Biochemist: A phenylalanine juts from a helix at one end of the site, beside the edge of a β-sheet. It belongs to our target, a putative bacterial pterin-4-alpha-carbinolamine dehydratase, and the starting design is an 88-residue minibinder.

The target reads: MPLLNETEIVEGLKGLSGWEQKGNEIVKAFKLKNFVEAVGFVNKVAILAEKADHHPDILIQYKNVTLTLSTHSAGGLTEKDFGLAKEIDGLS

The binder starts as: MIIKRVIKGNFEVDIEKKDGKYFLKFYFIPDKDPNKKYYLAIIEIGKNVVLIRYAEEGVFSKLSDEQLLTFTEFAKEMLLKYYEEINR

In silico complex, binder last:
Amino acid sequence: MPLLNETEIVEGLKGLSGWEQKGNEIVKAFKLKNFVEAVGFVNKVAILAEKADHHPDILIQYKNVTLTLSTHSAGGLTEKDFGLAKEIDGLS
Amino acid sequence: MIIKRVIKGNFEVDIEKKDGKYFLKFYFIPDKDPNKKYYLAIIEIGKNVVLIRYAEEGVFSKLSDEQLLTFTEFAKEMLLKYYEEINR
């Protein structure tokens, strides 16, 4: 899986909503109504991730969910990261 | 120190409590080779915080669609149970 260069990352971020690059990762925070809604959202993310065989790190802090995407086997960001991020944006 | 082991279908969760947190380690146990188990994910549960980390790529491709749904529901049930335990 090839790493994306800086130009490709910038273009990829333009196609997403609210994702930020932090080093070799892209990160987005979501605020839900409460913890139950946060877990429900995470369940939907997990289903998308399992179908893609590519998973974010998921942090739940009460009603706030932070998703972090990177391709560890490639050492940075790939099309898998941006593809999954776009699908996740489609959930809301 | 595993305090509990729960099995649902082809999935096992090993539950450990350490430093006031629960650690839920999930494994897939294939029918063809029940002596092998494949690490799927860990869920760390603390006071008002949950962290989920997944195994590397390739492991989930071994699961059927039905098995993926079973794993997702199993993980959700266990997460909610132990979150309520700590945060009640």

How are replacements in the binder assessed?

Structural biologist: Structures and outcomes alike are computed from models of the complex, and nothing is measured. Each variant is built on the best design so far, the incumbent, and compared with it.

Biochemist: Does Lys76→Asn make a stronger binder than the starting design, or a weaker one?

Structural biologist: A weaker one, by prediction. Either side chain, on the binder's helix, only grazes target Val39 and Asn43. The cost may be indirect, since binder Thr72 loses its hydrogen bond to target Glu50 and binder Leu80 loses contact with target Val39. Lysine stays.

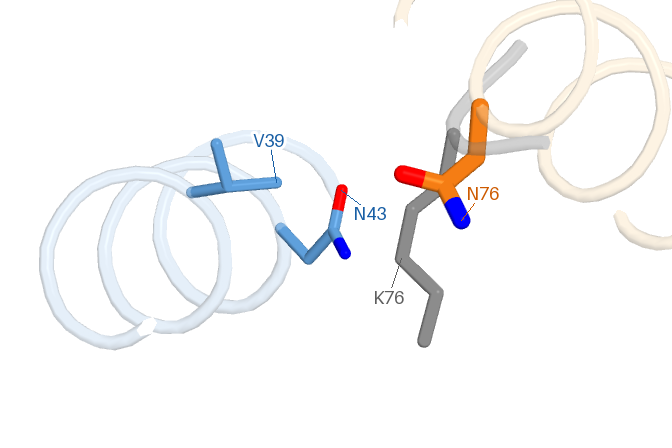
Lys76→Asn is shown with the old side chain in gray, the new one in orange, and target Val39 and Asn43 in blue. Here and below, any dashes link polar atoms that lie close in one sampled model; some don't hold up in repeat predictions, and the text doesn't count them.

Biochemist: Would the Phe60→Tyr variant outcompete the incumbent for the target?

Structural biologist: Plausibly not; the models look evenly matched. Both rings rest against target Glu50 and His55 from a binder loop. Binder Glu57 gains contact with target Asp53, but neither that nor the hydroxyl seems to add much, so phenylalanine remains.

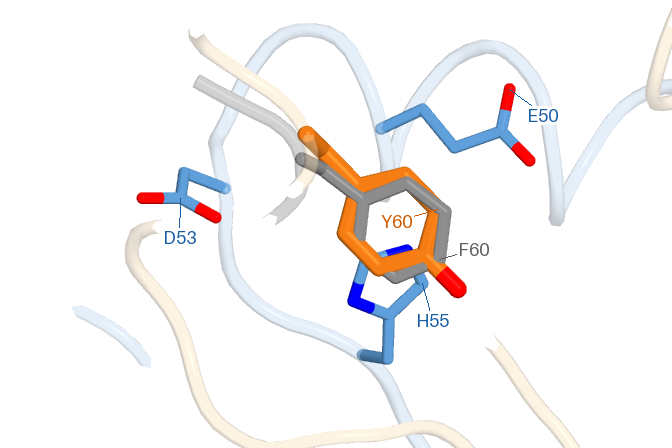
Phe60→Tyr appears with target Glu50, Asp53 and His55.

Biochemist: Is Tyr83→Leu an improvement?

Structural biologist: No, it's a large predicted step backward, and is dropped. The tyrosine, late in the binder's helix, lies against target Phe35, that jutting phenylalanine. With leucine the binder cannot be placed reliably, so I can only infer that the pairing of aromatic rings matters.

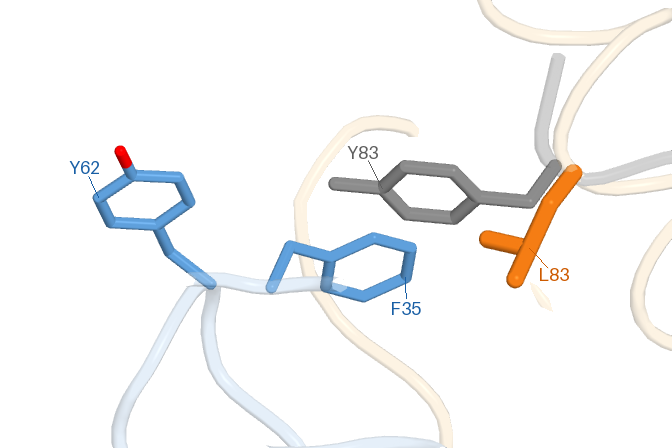
Tyr83→Leu is drawn with target Phe35 and Tyr62.

Biochemist: Which better describes Val49→Thr, stronger or weaker?

Structural biologist: Neither; it is expected to bind equivalently. This valine is on the binder strand that pairs with the target's sheet, but only skims target Leu59, Ile60 and Gln61. Threonine, similar in shape, still skims the latter two. Valine is retained.

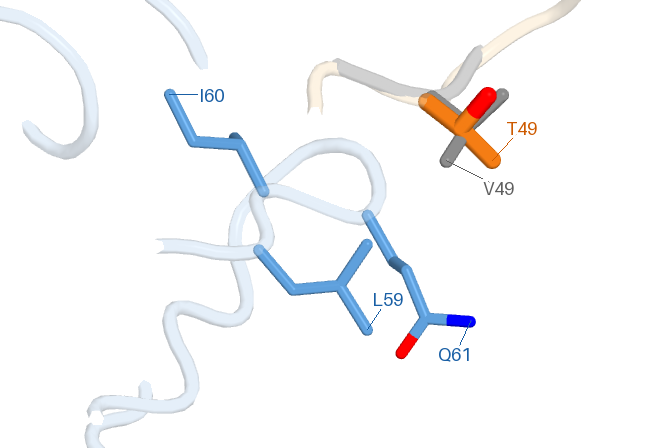
Val49→Thr is shown beside target Leu59, Ile60 and Gln61.

Biochemist: Would Phe71→Asn win out over the incumbent?

Structural biologist: Yes, the prediction is that it would. On the binder's helix, phenylalanine presses against target Glu50, whereas asparagine forms a hydrogen bond with it. An amide that donates to a carboxylate is probably a better neighbour for that charge than a greasy ring. This variant becomes the incumbent.

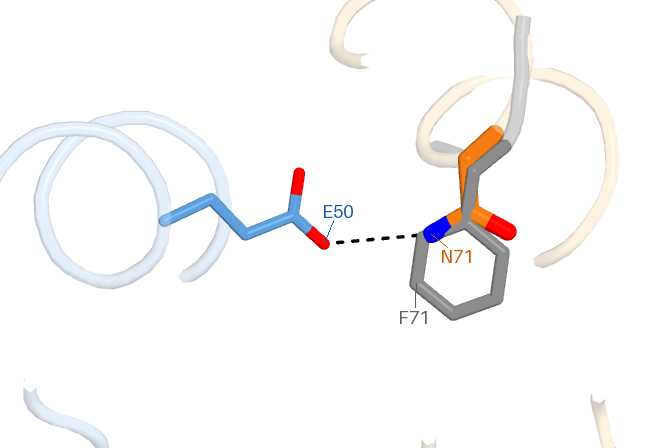
Phe71→Asn appears with target Glu50.

Biochemist: Does Lys62→Leu improve on that?

Structural biologist: No, it's computed to be on par. Neither residue keeps a lasting contact with the target from this binder loop, which may be why removing the charge makes little difference. Lysine is kept.

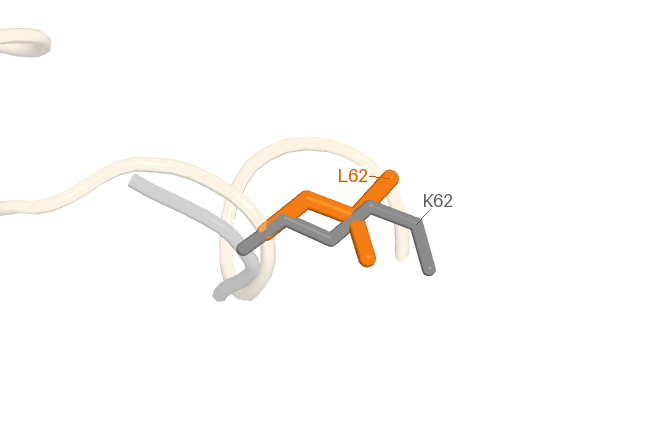
Lys62→Leu is shown with no target residue near enough to draw.

Biochemist: Is the Ile52→Thr variant a stronger binder or a weaker one?

Structural biologist: A far weaker one in the predictions, so isoleucine stays. On the binder's pairing strand, it bonds backbone to backbone with target Ile58 and also nestles against that residue. The variant yields no trustworthy complex. Threonine keeps the β-branch but is smaller and polar, which suggests that this spot needs hydrophobic bulk.

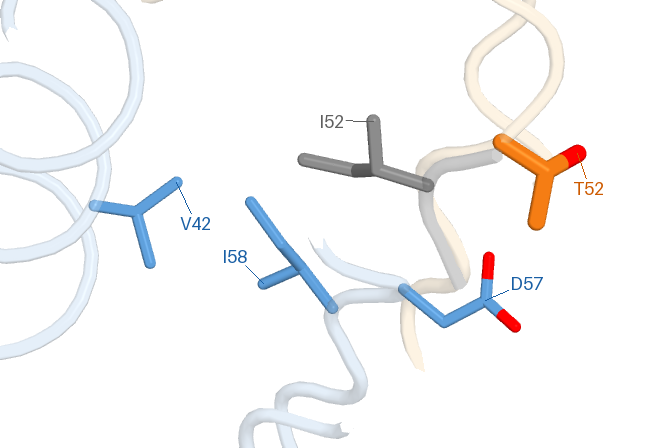
Ile52→Thr is drawn with target Val42, Asp57 and Ile58.

Biochemist: Would Val59→Ala outcompete the incumbent?

Structural biologist: Probably not; they are modelled as evenly matched, and valine remains. Trimming this binder loop residue removes a faint contact with target Asp53. The hydrogen bond from binder Thr72 to target Glu50 also disappears without evident cost, so that bond may be worth little.

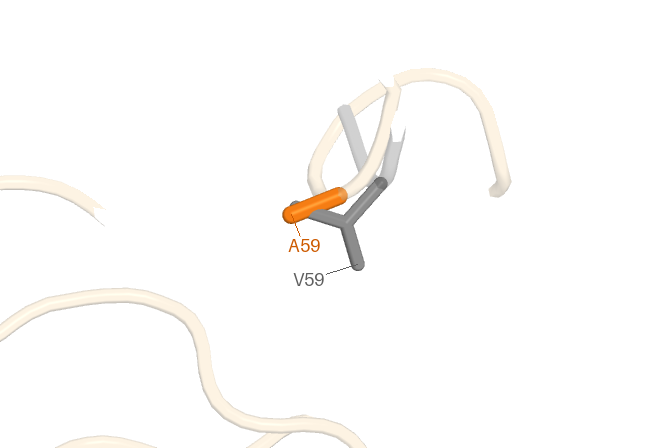
Val59→Ala appears with no target residue within drawing range.

Biochemist: Is Val50→Leu an improvement for binding?

Structural biologist: No, the models make it a big step backward. Binder Val50 sits against target Ile60, their backbones hydrogen-bonded. Leucine preserves all that and also reaches target Phe35, so the contacts don't explain the loss. It might crowd the site, or suit a strand less well than β-branched valine, which stays.

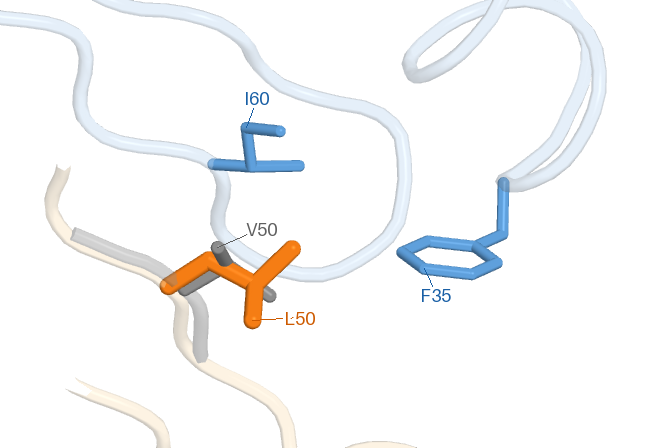
Val50→Leu is shown with target Phe35 and Ile60.

Biochemist: And Tyr83→Val, stronger or weaker?

Structural biologist: Much weaker, as computed, and it is discarded. Valine still meets target Phe35, and binder Val49 even settles onto target Leu59. Merely touching the phenylalanine appears insufficient: like leucine, valine lacks tyrosine's broad face and polar tip.

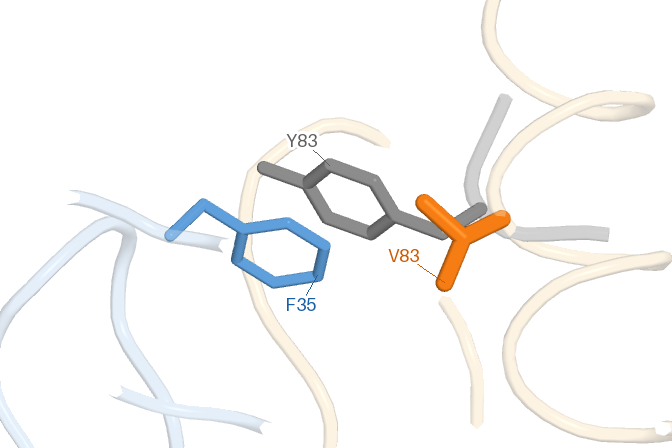
Tyr83→Val appears beside target Phe35.

Biochemist: Would Leu80→Pro beat the incumbent to the target?

Structural biologist: No, it is expected to lose heavily. Binder Leu80 covers target Val39, and with proline no dependable binding arrangement emerges. Proline removes the leucine's reach and cannot donate a backbone hydrogen bond, so it probably distorts the binder's helix too. Leucine holds its place.

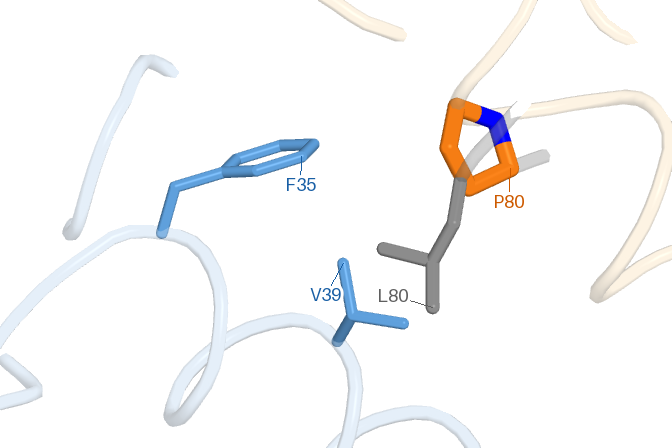
Leu80→Pro is drawn with target Phe35 and Val39.

Biochemist: Is Tyr83→Gln an improvement?

Structural biologist: No, it's a predicted step backward, though a smaller one than leucine or valine. Glutamine keeps the contact with target Phe35. Its flat, polar amide may imitate part of tyrosine, but none of these replacements matches the original, which stays.

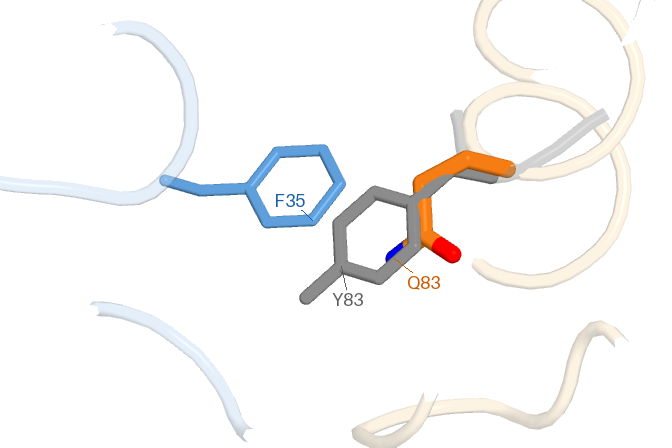
Tyr83→Gln is shown with target Phe35.

Biochemist: Which describes Thr72→Val, a stronger binder or a weaker one?

Structural biologist: A stronger one, according to the models. In the incumbent, this helix threonine touches target Ile47 and hydrogen-bonds to target Glu50. Valine gives up the bond and fits against target Asn43 and Ile47, while binder Lys76 gains contact with that Asn43. A methyl in place of the hydroxyl likely suits the hydrophobic patch. Binder Val72 joins Asn71 in the incumbent.

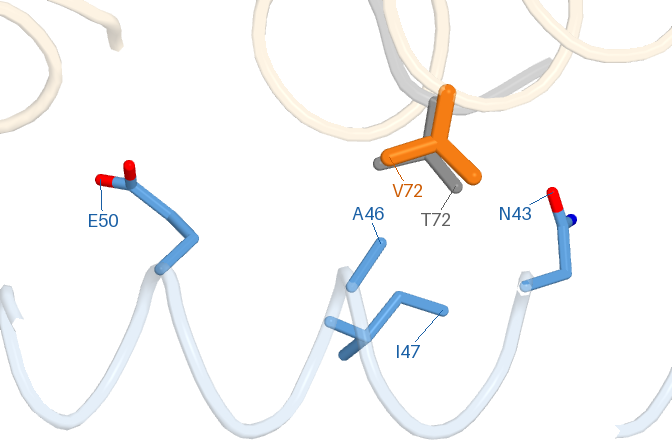
Thr72→Val appears with target Asn43, Ala46, Ile47 and Glu50.

Biochemist: Would Val49→Glu outcompete this incumbent?

Structural biologist: Plausibly not; they are predicted to tie. Where valine makes glancing contacts, glutamate lies along target Leu59 and hydrogen-bonds to target Gln61. Binder Leu69 also picks up target Ile47, and binder Val72 target Ala46. Those gains leave the tie unexplained, though stripping water from a carboxylate could offset them. The replacement is not adopted.

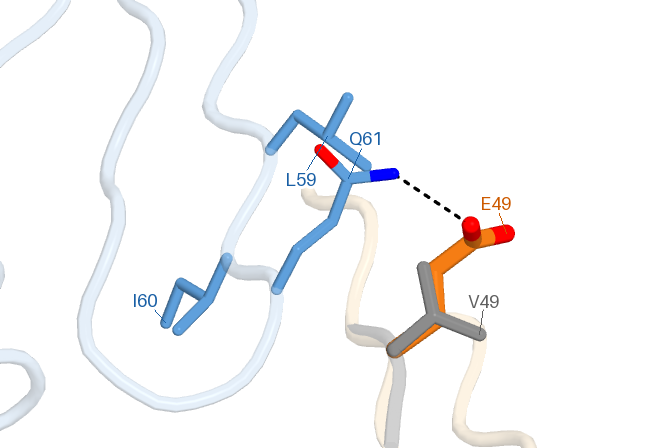
Val49→Glu is drawn with target Leu59, Ile60 and Gln61.

Biochemist: Does Leu51→Pro improve binding?

Structural biologist: No, it's a severe computed setback, so leucine remains. It leans on target Leu59 from the middle of the binder's pairing strand, and the proline variant has no credible docked position. Proline fits β-sheets poorly and may disturb the backbone pairing on either side.

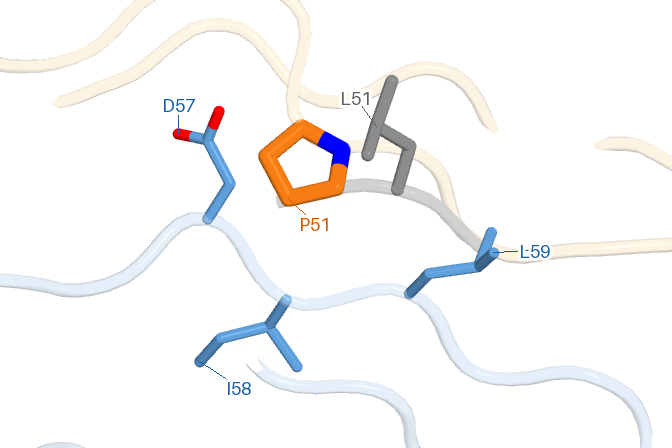
Leu51→Pro is laid onto the earlier design's pose, with target Asp57, Ile58 and Leu59.

Biochemist: On the present incumbent, is Val49→Thr stronger or weaker?

Structural biologist: Neither; predicted binding is again equivalent, and valine stays. Threonine brushes target Ile60 and Gln61, without valine's light touch on target Leu59. With valine, threonine and glutamate all comparable, this side chain seems to contribute little.

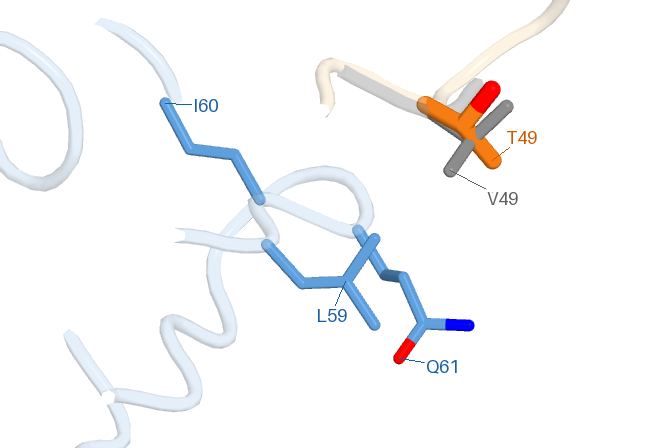
Val49→Thr appears alongside target Leu59, Ile60 and Gln61.

Biochemist: Would the Leu68→Lys variant outcompete the incumbent?

Structural biologist: Yes, it plausibly would, going by the models. Leucine, on the binder's helix, contacts target Ile47 and Glu50. Lysine keeps only Glu50, while binder Val72 gains target Ala46. A positive charge near the glutamate may help, although no salt bridge is modelled. Binder Lys68 is carried forward.

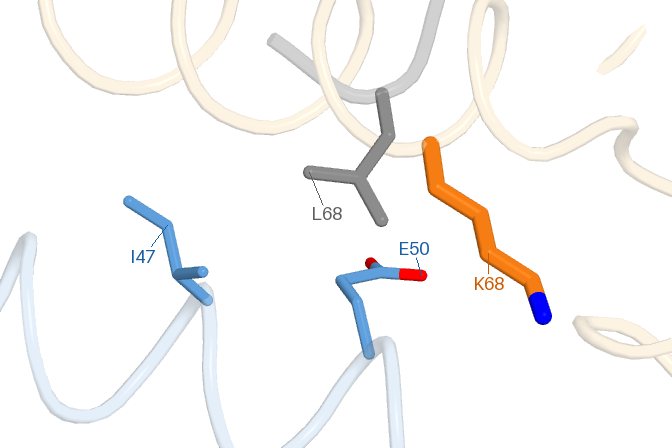
Leu68→Lys is shown with target Ile47 and Glu50.

Biochemist: Is Tyr54→Asn an improvement over that?

Structural biologist: No, it's expected to be a step backward. From the binder's pairing strand, tyrosine spans target His55 and Ile58, while the shorter asparagine reaches only His55. Uncovering the hydrophobic isoleucine is the likely cost, and tyrosine is retained.

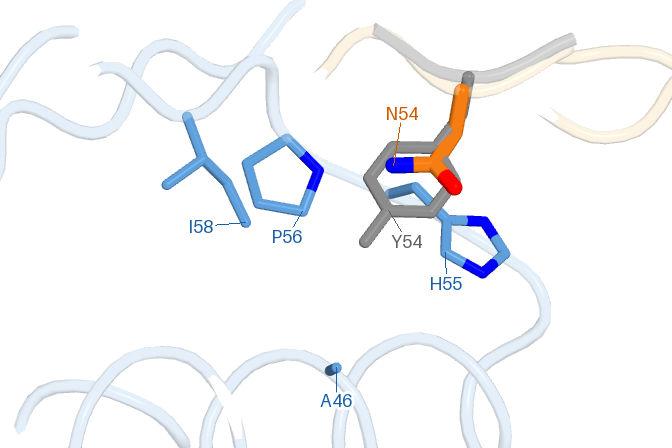
Tyr54→Asn is drawn with target Ala46, His55, Pro56 and Ile58.

Biochemist: Does Asp31→Glu give a stronger binder or a weaker one?

Structural biologist: Neither; the two are computed to bind alike. The replacement keeps the charge in a binder loop, and neither side chain engages the target consistently. Aspartate stays.

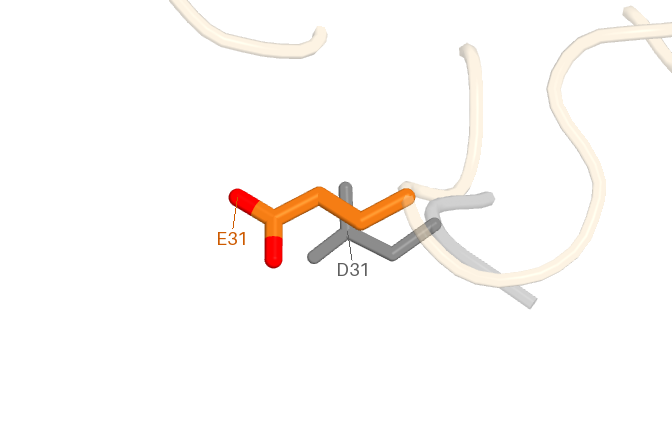
Asp31→Glu is shown with no target residue close enough to include.

Biochemist: Which design comes out best overall?

Structural biologist: The one carrying Phe71→Asn, Thr72→Val and Leu68→Lys. It is predicted to bind far better than the start, and its interface is modelled with confidence.

Its sequence is: MIIKRVIKGNFEVDIEKKDGKYFLKFYFIPDKDPNKKYYLAIIEIGKNVVLIRYAEEGVFSKLSDEQKLTNVEFAKEMLLKYYEEINR

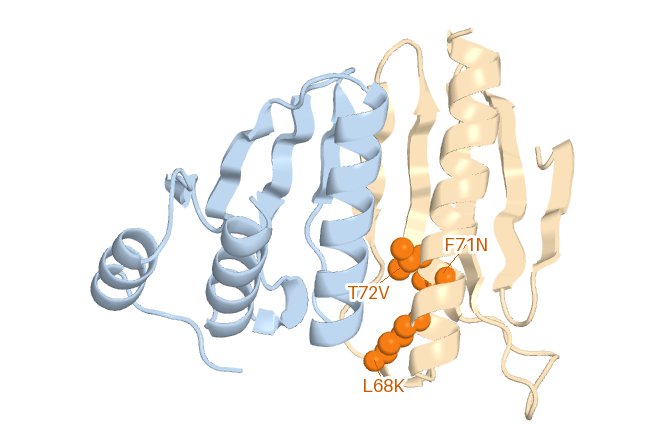
The whole final complex has the target in pale blue and the binder in pale orange, with side chains that differ from the start as orange spheres.

Biochemist: So what does this target want from a binder?

Structural biologist: The predictions favor a strand that extends the target's sheet, with the backbones of binder Asn48, Val50 and Ile52 bonded to target Tyr62, Ile60 and Ile58. On that binder strand they prefer valine at 50, isoleucine at 52, leucine at 51 and a large ring at 54. In the following loop, phenylalanine or tyrosine serves at 60. Binder Glu57 bonds to target His54 and Lys80, though no variant tests it.

Along the binder's helix, they favor side chains that match the surface opposite. Positive Lys68 and hydrogen-bonding Asn71 face target Glu50. Nonpolar Val72 covers target Ala46 and Ile47, binder Lys76 lies across target Val39 and Asn43, binder Leu80 covers target Val39, and binder Tyr83 offers its ring to target Phe35.

The replacements tried at binder positions 31, 49, 59 and 62 make little predicted difference, even when they add contacts. The models argue against proline at binder positions 51 and 80, leucine at 50, small polar residues at 52, 54 and 76, and giving up the aromatic ring at 83.